# Substitutions in a minibinder against an ABC transporter ATPase subunit

Target sequence: MSVGGLAGLVEIVHSHNGQTDLPDLADELSFEVDDLLPLVDAAALLGFIEVDGAQLFLTEDGRAWGRADIQESKKLFARLSAAHAPLVRTILTALENSDDGALRDDFFLDLLRRGFSGADARVQLDIAIQWGRYAELFDYDADSGELVLGEVAAAFGV

Starting binder sequence: GYEEIERKLVKLSELKDFDEFRSLFFEIVKDAKKFLEEGKKMDKDERDLRRKQFYATMYAVYRLIRAQIEASNKRAVILLNEIFGN

The two are predicted to dock like this:
Amino acid sequence: MSVGGLAGLVEIVHSHNGQTDLPDLADELSFEVDDLLPLVDAAALLGFIEVDGAQLFLTEDGRAWGRADIQESKKLFARLSAAHAPLVRTILTALENSDDGALRDDFFLDLLRRGFSGADARVQLDIAIQWGRYAELFDYDADSGELVLGEVAAAFGV
Amino acid sequence: GYEEIERKLVKLSELKDFDEFRSLFFEIVKDAKKFLEEGKKMDKDERDLRRKQFYATMYAVYRLIRAQIEASNKRAVILLNEIFGN
């Protein structure tokens, strides 16, 4: 899910005093259920909202992210994604332990495919790359397929 | 009704066999869509309640699918740690 979509979700929930329900959120975003659920799940995973049945609530981190300027938003997103997004953390750890801070994307894709439930490995990897790039934890060169450890990650990760 | 959908969700969360999981998953989605469609003929309060229950059901199903993905990711982390000695 895009970072822009997550920001939009947080803004809408905030406009309802930090609480709304899933059907109302879908209506405001003009989303079908299939488009809404991945976005809500990503927001919950990262710790921006909590979900109870059909109700959802903005967390303290969600409010902080909505108020933050661009640089604070990236720092908070970096902390939350490294803490709560296992694939982002796995990429970050592997890059930190590599000889030159760089690994190819097909390395991770092969590992995900071996992990072995028939999951959409490419989709999962693409989301993790988008989040890590936004957070400036690592960068991605689409021409070479190379993931490279970022300077911000060196300051946070060790 | 909704109680039957809830019982099927509990069963889905406990299934280990993929073919049984897949079959029950599609059954739950079909039941939830039928439940929502039936609500369109009801008054606003019941329709709104059924719509909330529909979304809650679909989110619960989505979370169970994502749990399968997370289990795969944990296996990848274990392999990565063996390669890099983390």
């Amino acid at each position: 899910m895009s970072v822009g979509g997550l920001a939009g979700l947080v803004e809408i929930v905030h406009s309802h005093n930090g609480q709304t329900d899933l059907p109302d959120l879908a209506d405001e975003l003009s989303f079908e259920v299939d488009d809404l659920l991945p976005l809500v799940d990503a927001a919950a995973l990262l710790g921006f909202i909590e979900v109870d049945g059909a109700q959802l609530f903005l967390t303290e981190d969600g409010r902080a992210w909505g108020r933050a300027d661009i640089q604070e938003s990236k720092k908070l997103f970096a902390r939350l994604s490294a803490a709560h997004a296992p694939l982002v953390r796995t990429i970050l750890t592997a890059l930190e332990n590599s000889d030159d801070g760089a690994l190819r994307d097909d390395f991770f894709l092969d590992l995900l495919r071996r992990g072995f439930s028939g999951a959409d490995a490419r989709v999962q990897l693409d989301i993790a790359i988008q989040w890590g790039r936004y957070a400036e934890l690592f960068d991605y060169d689409a021409d070479s397929g190379e993931l490279v450890l970022g300077e911000v990650a060196a300051a946070f990760g060790v | 009704g909704y109680e039957e959908i809830e019982r099927k969700l509990v069963k889905l969360s406990e299934l280990k066999d993929f073919d049984e999981f897949r079959s029950l998953f599609f059954e739950i989605v079909k039941d939830a869509k039928k439940f929502l469609e039936e609500g369109k003929k009801m008054d606003k309060d019941e329709r709104d309640l059924r719509r909330k229950q529909f979304y809650a059901t679909m989110y619960a199903v989505y979370r169970l699918i994502r749990a399968q993905i997370e289990a795969s990711n944990k296996r990848a982390v274990i392999l990565l740690n063996e390669i890099f000695g983390n």

The target came from the ATPase subunit of an Actinomycetes ABC transporter of the nitrate/sulfonate/bicarbonate family, and the binder was an 86-residue minibinder. All structures were predicted, and every outcome was computed from their interfaces rather than measured.

In the starting model, binder helix 3 lay across a hydrophobic target surface that included Leu22, Pro23, Val33, Leu36 and Leu37, bordered by Asp21, Asp27 and Asp41. Binder helix 4 reached a second patch around target Thr90, Phe107 and Leu111. Each trial was compared with the baseline, the best design up to that point.

## Trial 1: K52L and S72G

Binder Lys52 formed a salt bridge with target Asp21 and touched Pro23, while Ser72, in a binder loop, rested against target Gly115. Replacing them with leucine and glycine gave a predicted loss. Leu52 met target Asp21, Pro23 and Ala54 but offered no charge, Gly72 had no lasting contact, and the binder shifted. The missing salt bridge was a plausible cause, although this trial alone could not separate the substitutions.

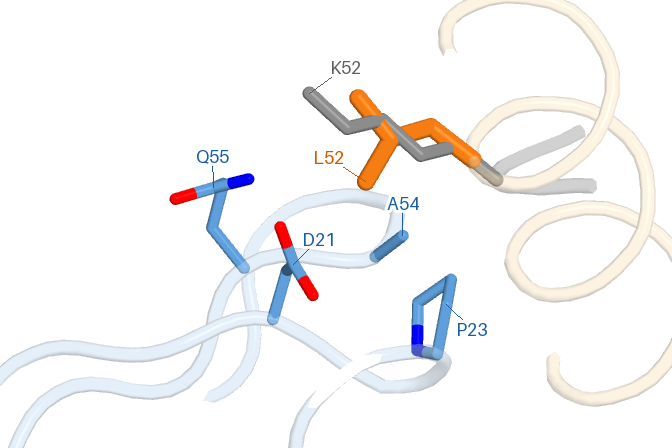
K52L, with the old side chain in gray, the new one in orange, and target Asp21, Pro23, Ala54 and Gln55 in blue. Only one of the repeated predictions is pictured each time, with dashes for its possible hydrogen bonds; some don't hold up in repeat predictions, and the text doesn't count them.

## Trial 2: V77S

Val77, in binder helix 4, lay against target Thr90. With serine in its place, the design ranked about the same. Ser77 only grazed Thr90, which suggested that the valine contact contributed little in this pose.

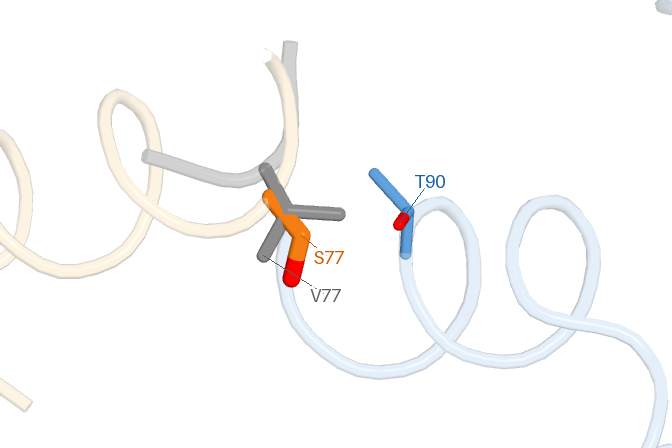
V77S beside target Thr90.

## Trial 3: R66M and L80F

Binder Arg66, in helix 3, formed a salt bridge with target Asp41 and touched Leu45; Leu80, in helix 4, met target Thr90, Ala94, Phe107 and Leu111. Predicted affinity was essentially unchanged by the pair. Met66 scarcely reached Asp41, and Phe80 exchanged Phe107 for target Phe108. The salt bridge appeared dispensable, unless the phenylalanine compensated for it.

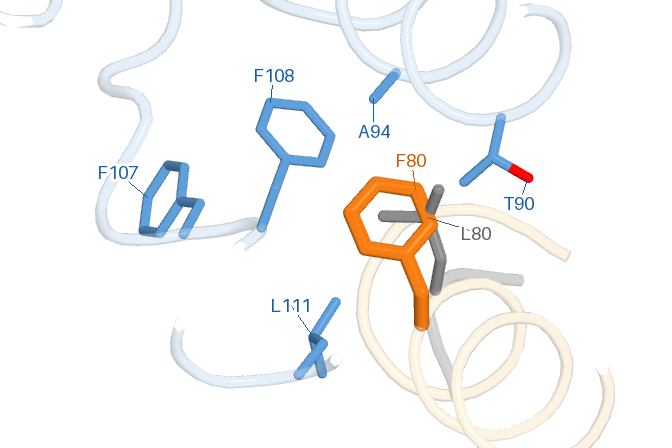
L80F among target Thr90, Ala94, Phe107, Phe108 and Leu111.

## Trial 4: Y59R

Tyr59, in binder helix 3, covered target Leu37, Val40, Asp41 and Val51. The arginine variant underperformed in silico. Arg59 kept Leu37 and Val51 but lost the others, forming no salt bridge with Asp41. A flexible, charged side chain probably covered this largely nonpolar surface less well than a ring.

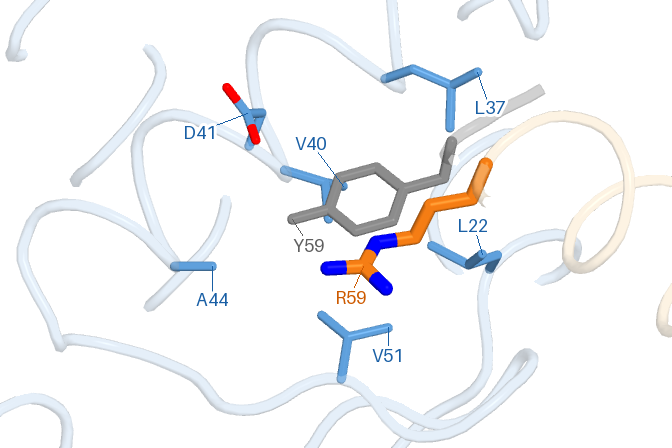
Y59R with target residues including Leu37, Val40, Asp41 and Val51.

## Trial 5: L79I

Binder Leu79, in helix 4, touched target Leu111. Changing it to isoleucine left the ranking much as it was. Ile79 reached the same partner, so this contact seemed indifferent to where the side chain branched.

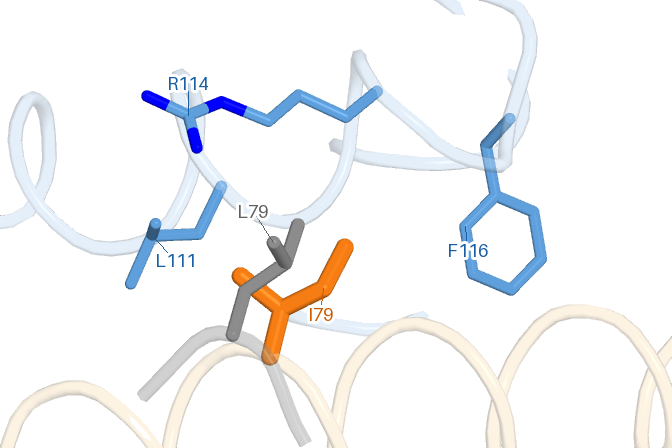
L79I near target Leu111, Arg114 and Phe116.

## Trial 6: F84T

Near the end of binder helix 4, Phe84 lay against target Asn97, Ser98, Leu103 and Phe107. Threonine produced neither a predicted gain nor a loss. Thr84 had no persistent partner, and binder Leu80 left target Ala94. Despite its many neighbors, the ring had apparently added little.

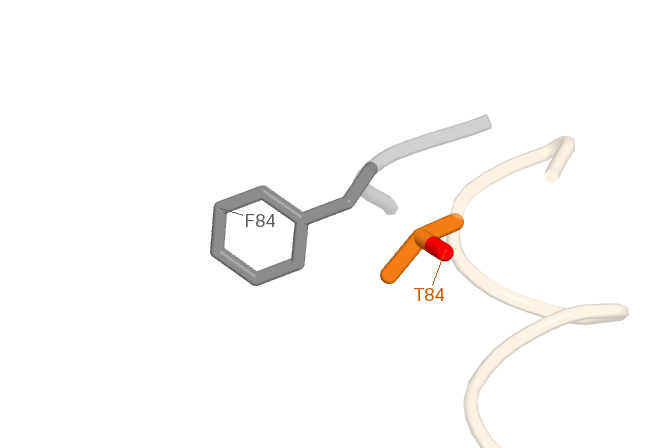
F84T, with the old binder laid onto the new pose and no target residue close enough to be drawn.

## Trial 7: F84V

Valine next replaced binder Phe84, removing the ring from the same patch around target Leu103 and Phe107. The variant ranked level with the baseline. Val84 touched target Ala94, while binder Leu80 moved from Ala94 to Phe108 and binder Asn73 reached target Phe116. This region seemed able to settle into alternative arrangements of similar quality.

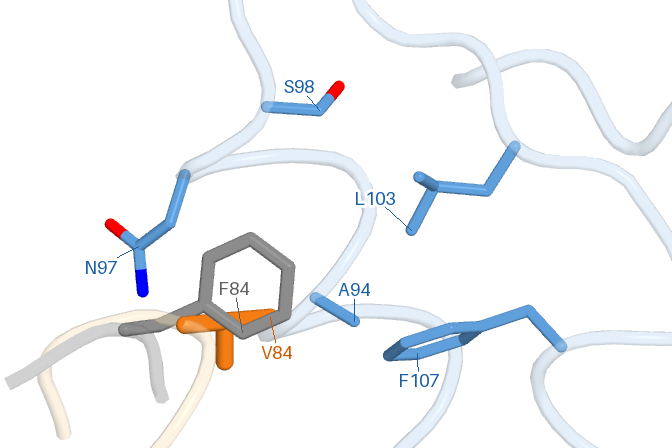
F84V with target Ala94, Asn97, Ser98, Leu103 and Phe107.

## Trial 8: F84I

Isoleucine offered a somewhat larger aliphatic replacement for binder Phe84 beside target Asn97, Ser98, Leu103 and Phe107. The modelled interface held steady in quality. Ile84, like valine, touched only target Ala94. Together, the substitutions at this position implied that it did not require an aromatic residue.

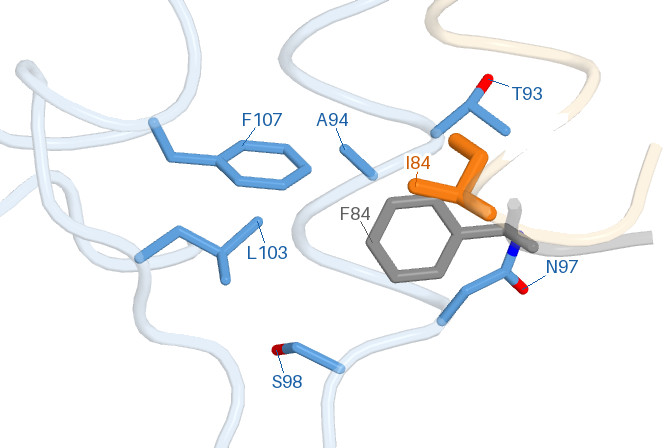
F84I with target residues including Ala94, Asn97, Leu103 and Phe107.

## Trial 9: Y55I

Binder Tyr55, in helix 3, sat among target Leu22, Pro23, Ala26, Val33 and Leu36. With isoleucine there, predicted affinity decreased sharply. The binder could no longer be placed reliably, so no new contacts could be assigned. A shorter, β-branched side chain presumably could not fill the space occupied by the ring, hydrophobic though it was.

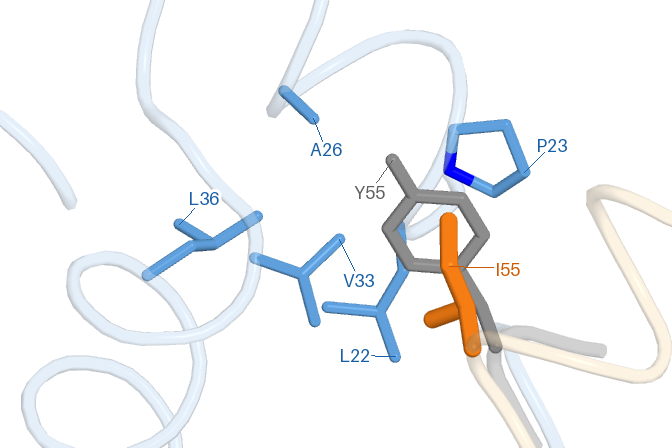
Y55I with target Leu22, Pro23, Ala26, Val33 and Leu36.

## Trial 10: Y62M and R66W

In binder helix 3, Tyr62 contacted target Leu37, Pro38 and Asp41, while Arg66 paired with Asp41 and touched Leu45. The double variant ranked lower. Met62 retained the tyrosine's partners, but Trp66 merely brushed target Asp41 and Gln124. Because the salt bridge had been lost without cost in trial 3, removal of the tyrosine ring or the bulk of tryptophan seemed a likelier cause, though neither was isolated.

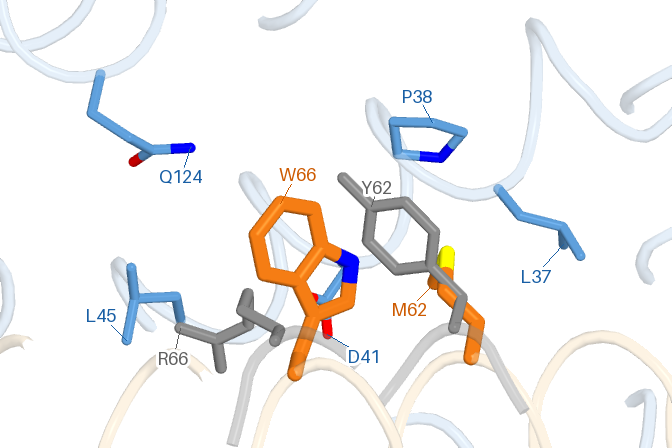
Y62M and R66W with target Leu37, Pro38, Asp41, Leu45 and Gln124.

## Trial 11: S72W

Tryptophan replaced binder Ser72, the loop residue next to target Gly115. The modelled interface deteriorated. Trp72 found no stable partner, binder Leu80 lost target Leu111, and binder Phe84 lost target Asn97 and Leu103. Accommodating so large a ring in the loop may have disturbed helix 4.

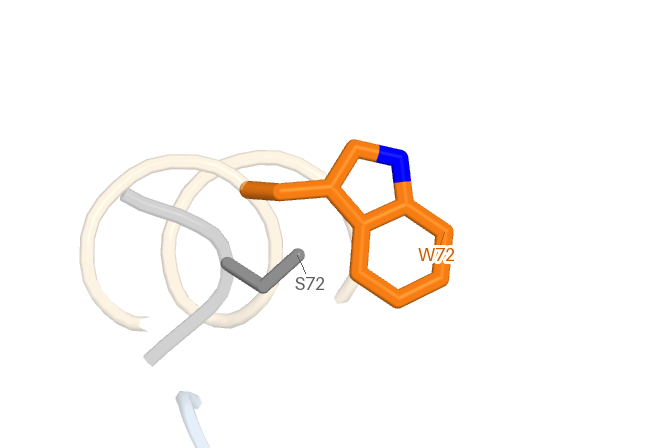
S72W, with the old binder superimposed on the new pose and no target residue near enough to show.

## Trial 12: R66N and S72H

Binder Arg66, the salt-bridge partner of target Asp41, became asparagine, and binder Ser72, beside target Gly115, became histidine. Predicted affinity stayed about the same. Binder Asn66 and Tyr59 both hydrogen-bonded to Asp41. His72 hydrogen-bonded to the backbone of target Leu112 and lay against that residue, Gly115 and Phe116. These additions may simply have balanced the loss of the salt bridge and of contacts elsewhere.

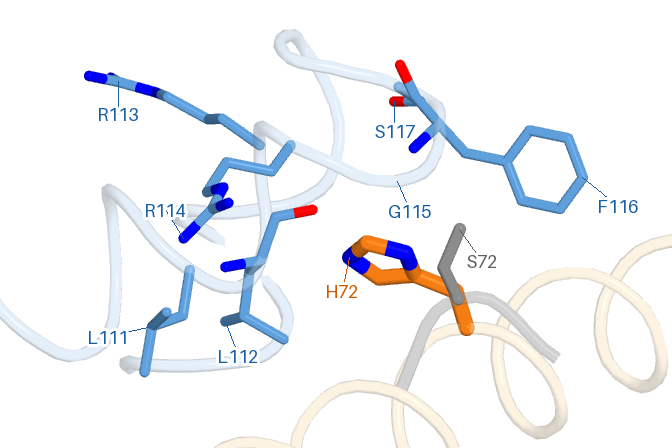
S72H beside the target segment from Leu111 to Ser117.

## Trial 13: L79M

Methionine replaced binder Leu79 at its contact with target Leu111. The variant performed on a par with the baseline in silico. Met79 turned to target Arg114 instead, again suggesting a tolerant position. The starting design remained the baseline.

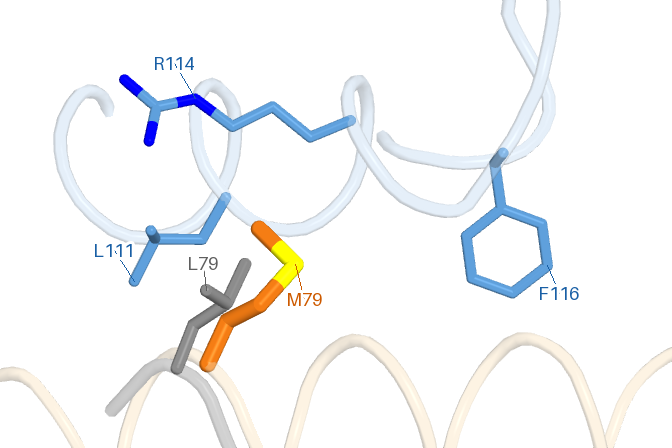
L79M near target Leu111, Arg114 and Phe116.

## Trial 14: S72G

Binder Ser72, against target Gly115, was changed to glycine on its own. This variant ranked higher and became the baseline. Gly72 made no lasting contact, but the binder shifted: its Arg63 reached target Asp41, its Lys74 reached Gly115, and its Val77 moved from Thr90 to Asp120. Glycine's backbone freedom probably let the helices settle differently.

The result also clarified trial 1. That variant differed from this one only by K52L, which pointed to removal of the lysine as the source of its predicted loss.

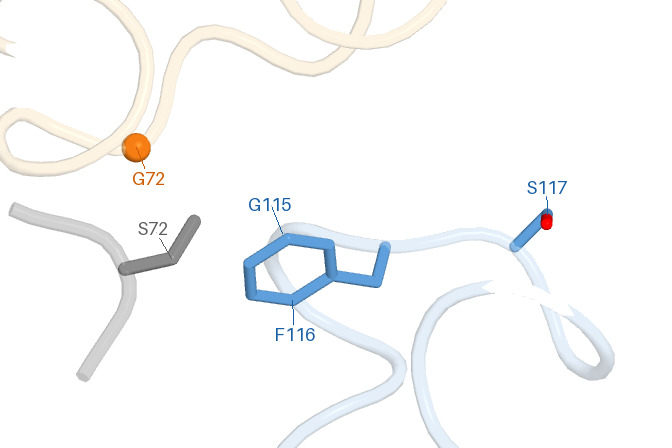
S72G beside target Gly115, Phe116 and Ser117.

## Trial 15: Y59Q

On the baseline carrying S72G, glutamine replaced binder Tyr59, which still covered target Leu37, Val40, Asp41 and Val51. A large predicted loss followed. Gln59 touched only target Leu22 and Val51, and the pose changed, separating binder Ala56 from target Gly53 and Ala54, and binder Arg63 from Asp41. As with arginine, a flexible polar side chain seemed a poor substitute for the broad aromatic face.

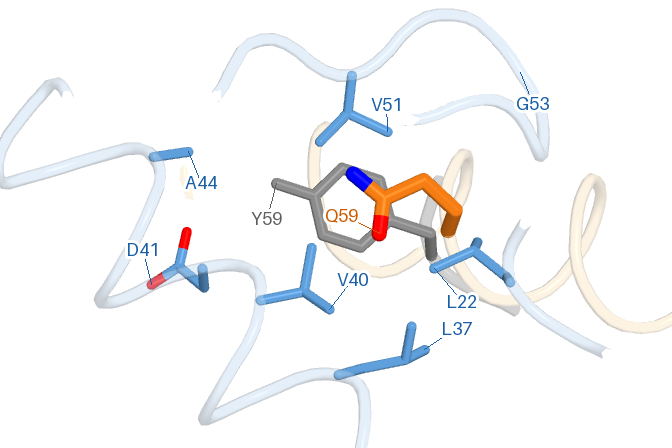
Y59Q with target residues including Leu22, Leu37, Val40, Asp41 and Val51.

## Trial 16: F25A and V77S

Phe25, in binder helix 2, had no regular contact with the target, whereas binder Val77 now lay against target Phe116 and Asp120. The double variant outperformed the baseline in silico, and both substitutions were carried forward.

Ala25 likewise had no steady partner, while Ser77 hydrogen-bonded to Asp120. A hydroxyl suits a carboxylate better than valine's methyl groups do, and serine had not made this bond in trial 2, before the pose shifted. The bond was therefore a plausible contributor, but an indirect effect of F25A could not be excluded.

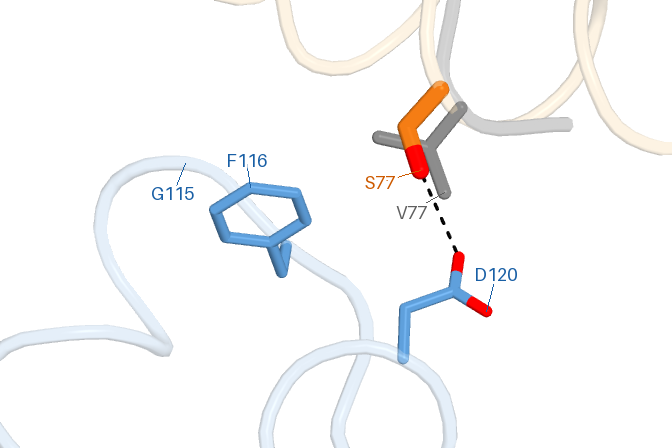
V77S with target Gly115, Phe116 and Asp120.

## Trial 17: Y55H

Histidine replaced binder Tyr55 among target Leu22, Pro23, Ala26, Val33 and Leu36. Predicted affinity decreased relative to the new baseline. His55 retained only Leu22 and Pro23, and binder Lys74 lost target Arg114. The smaller, more polar ring apparently filled just part of the hydrophobic site.

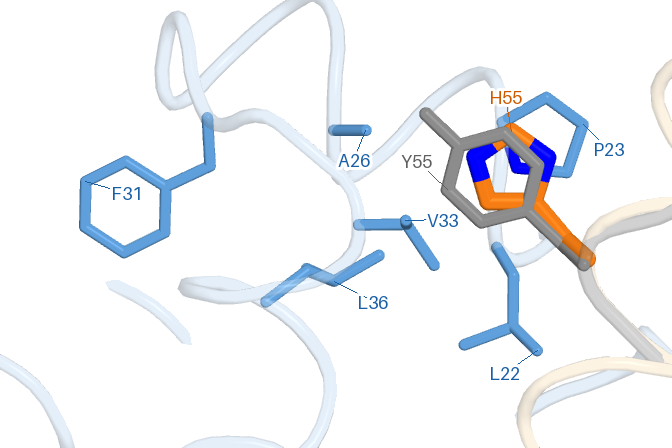
Y55H with target Leu22, Pro23, Ala26, Phe31, Val33 and Leu36.

## Trial 18: Y55N and F84W

Binder Tyr55, in that same hydrophobic site, became asparagine, and binder Phe84, by now against target Asp34 and Leu37, became tryptophan. The design ranked far lower. No dependable binding pose emerged from which to read contacts. The earlier substitutions of Tyr55 made Y55N the likelier cause, although F84W was never tested alone.

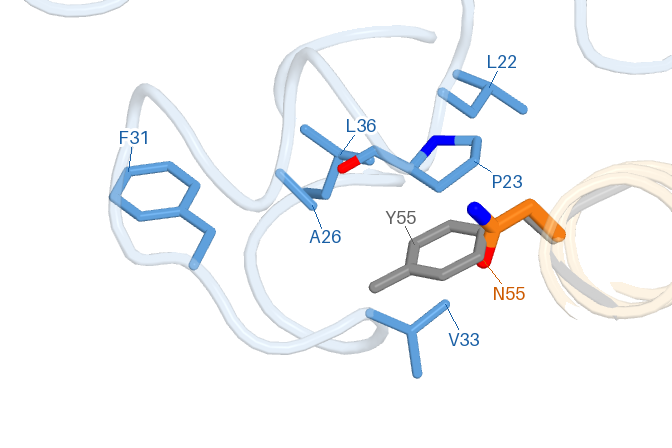
Y55N, with the variant laid onto the earlier design's pose beside target Leu22, Pro23, Ala26, Phe31, Val33 and Leu36.

## The final design: F25A, S72G and V77S

The best design was that of trial 16. It ranked far higher than the start, and its interface was predicted with confidence.

Final binder sequence: GYEEIERKLVKLSELKDFDEFRSLAFEIVKDAKKFLEEGKKMDKDERDLRRKQFYATMYAVYRLIRAQIEAGNKRASILLNEIFGN

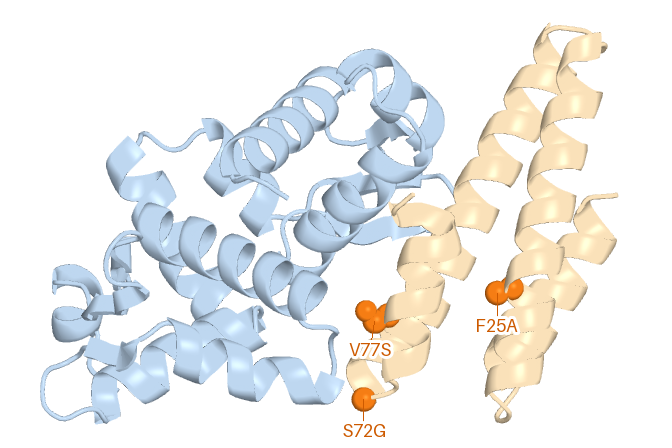
The final complex, with the target in pale blue, the binder in pale orange and the side chains that differ from the start as orange spheres.

## What this target wants from a binder

The predictions favored an interface carried by binder helix 3, with large aromatic side chains on the target's hydrophobic surface. Binder Tyr55 sat among target Leu22, Pro23, Ala26, Val33 and Leu36, and binder Tyr59 covered target Leu37, Val40 and Val51. Binder Phe54, Met58 and Tyr62 extended this face, although their individual contributions were not isolated.

Around that core, the models placed positive binder residues against target aspartates: Lys52 with Asp21, Arg51 with Asp27, and Arg63 and Arg66 with Asp41. The evidence for keeping the charge was strongest at Lys52, whereas Arg66 appeared replaceable.

Beyond helix 3, the predictions favored glycine at binder position 72 and, together with Ala25, a serine at position 77 facing target Asp120. Binder positions 79 and 84 were tolerant in the starting pose. The changes to avoid were smaller or nonaromatic replacements for Tyr55 and Tyr59, leucine at position 52, tryptophan at position 72, and the combination of Y62M with R66W.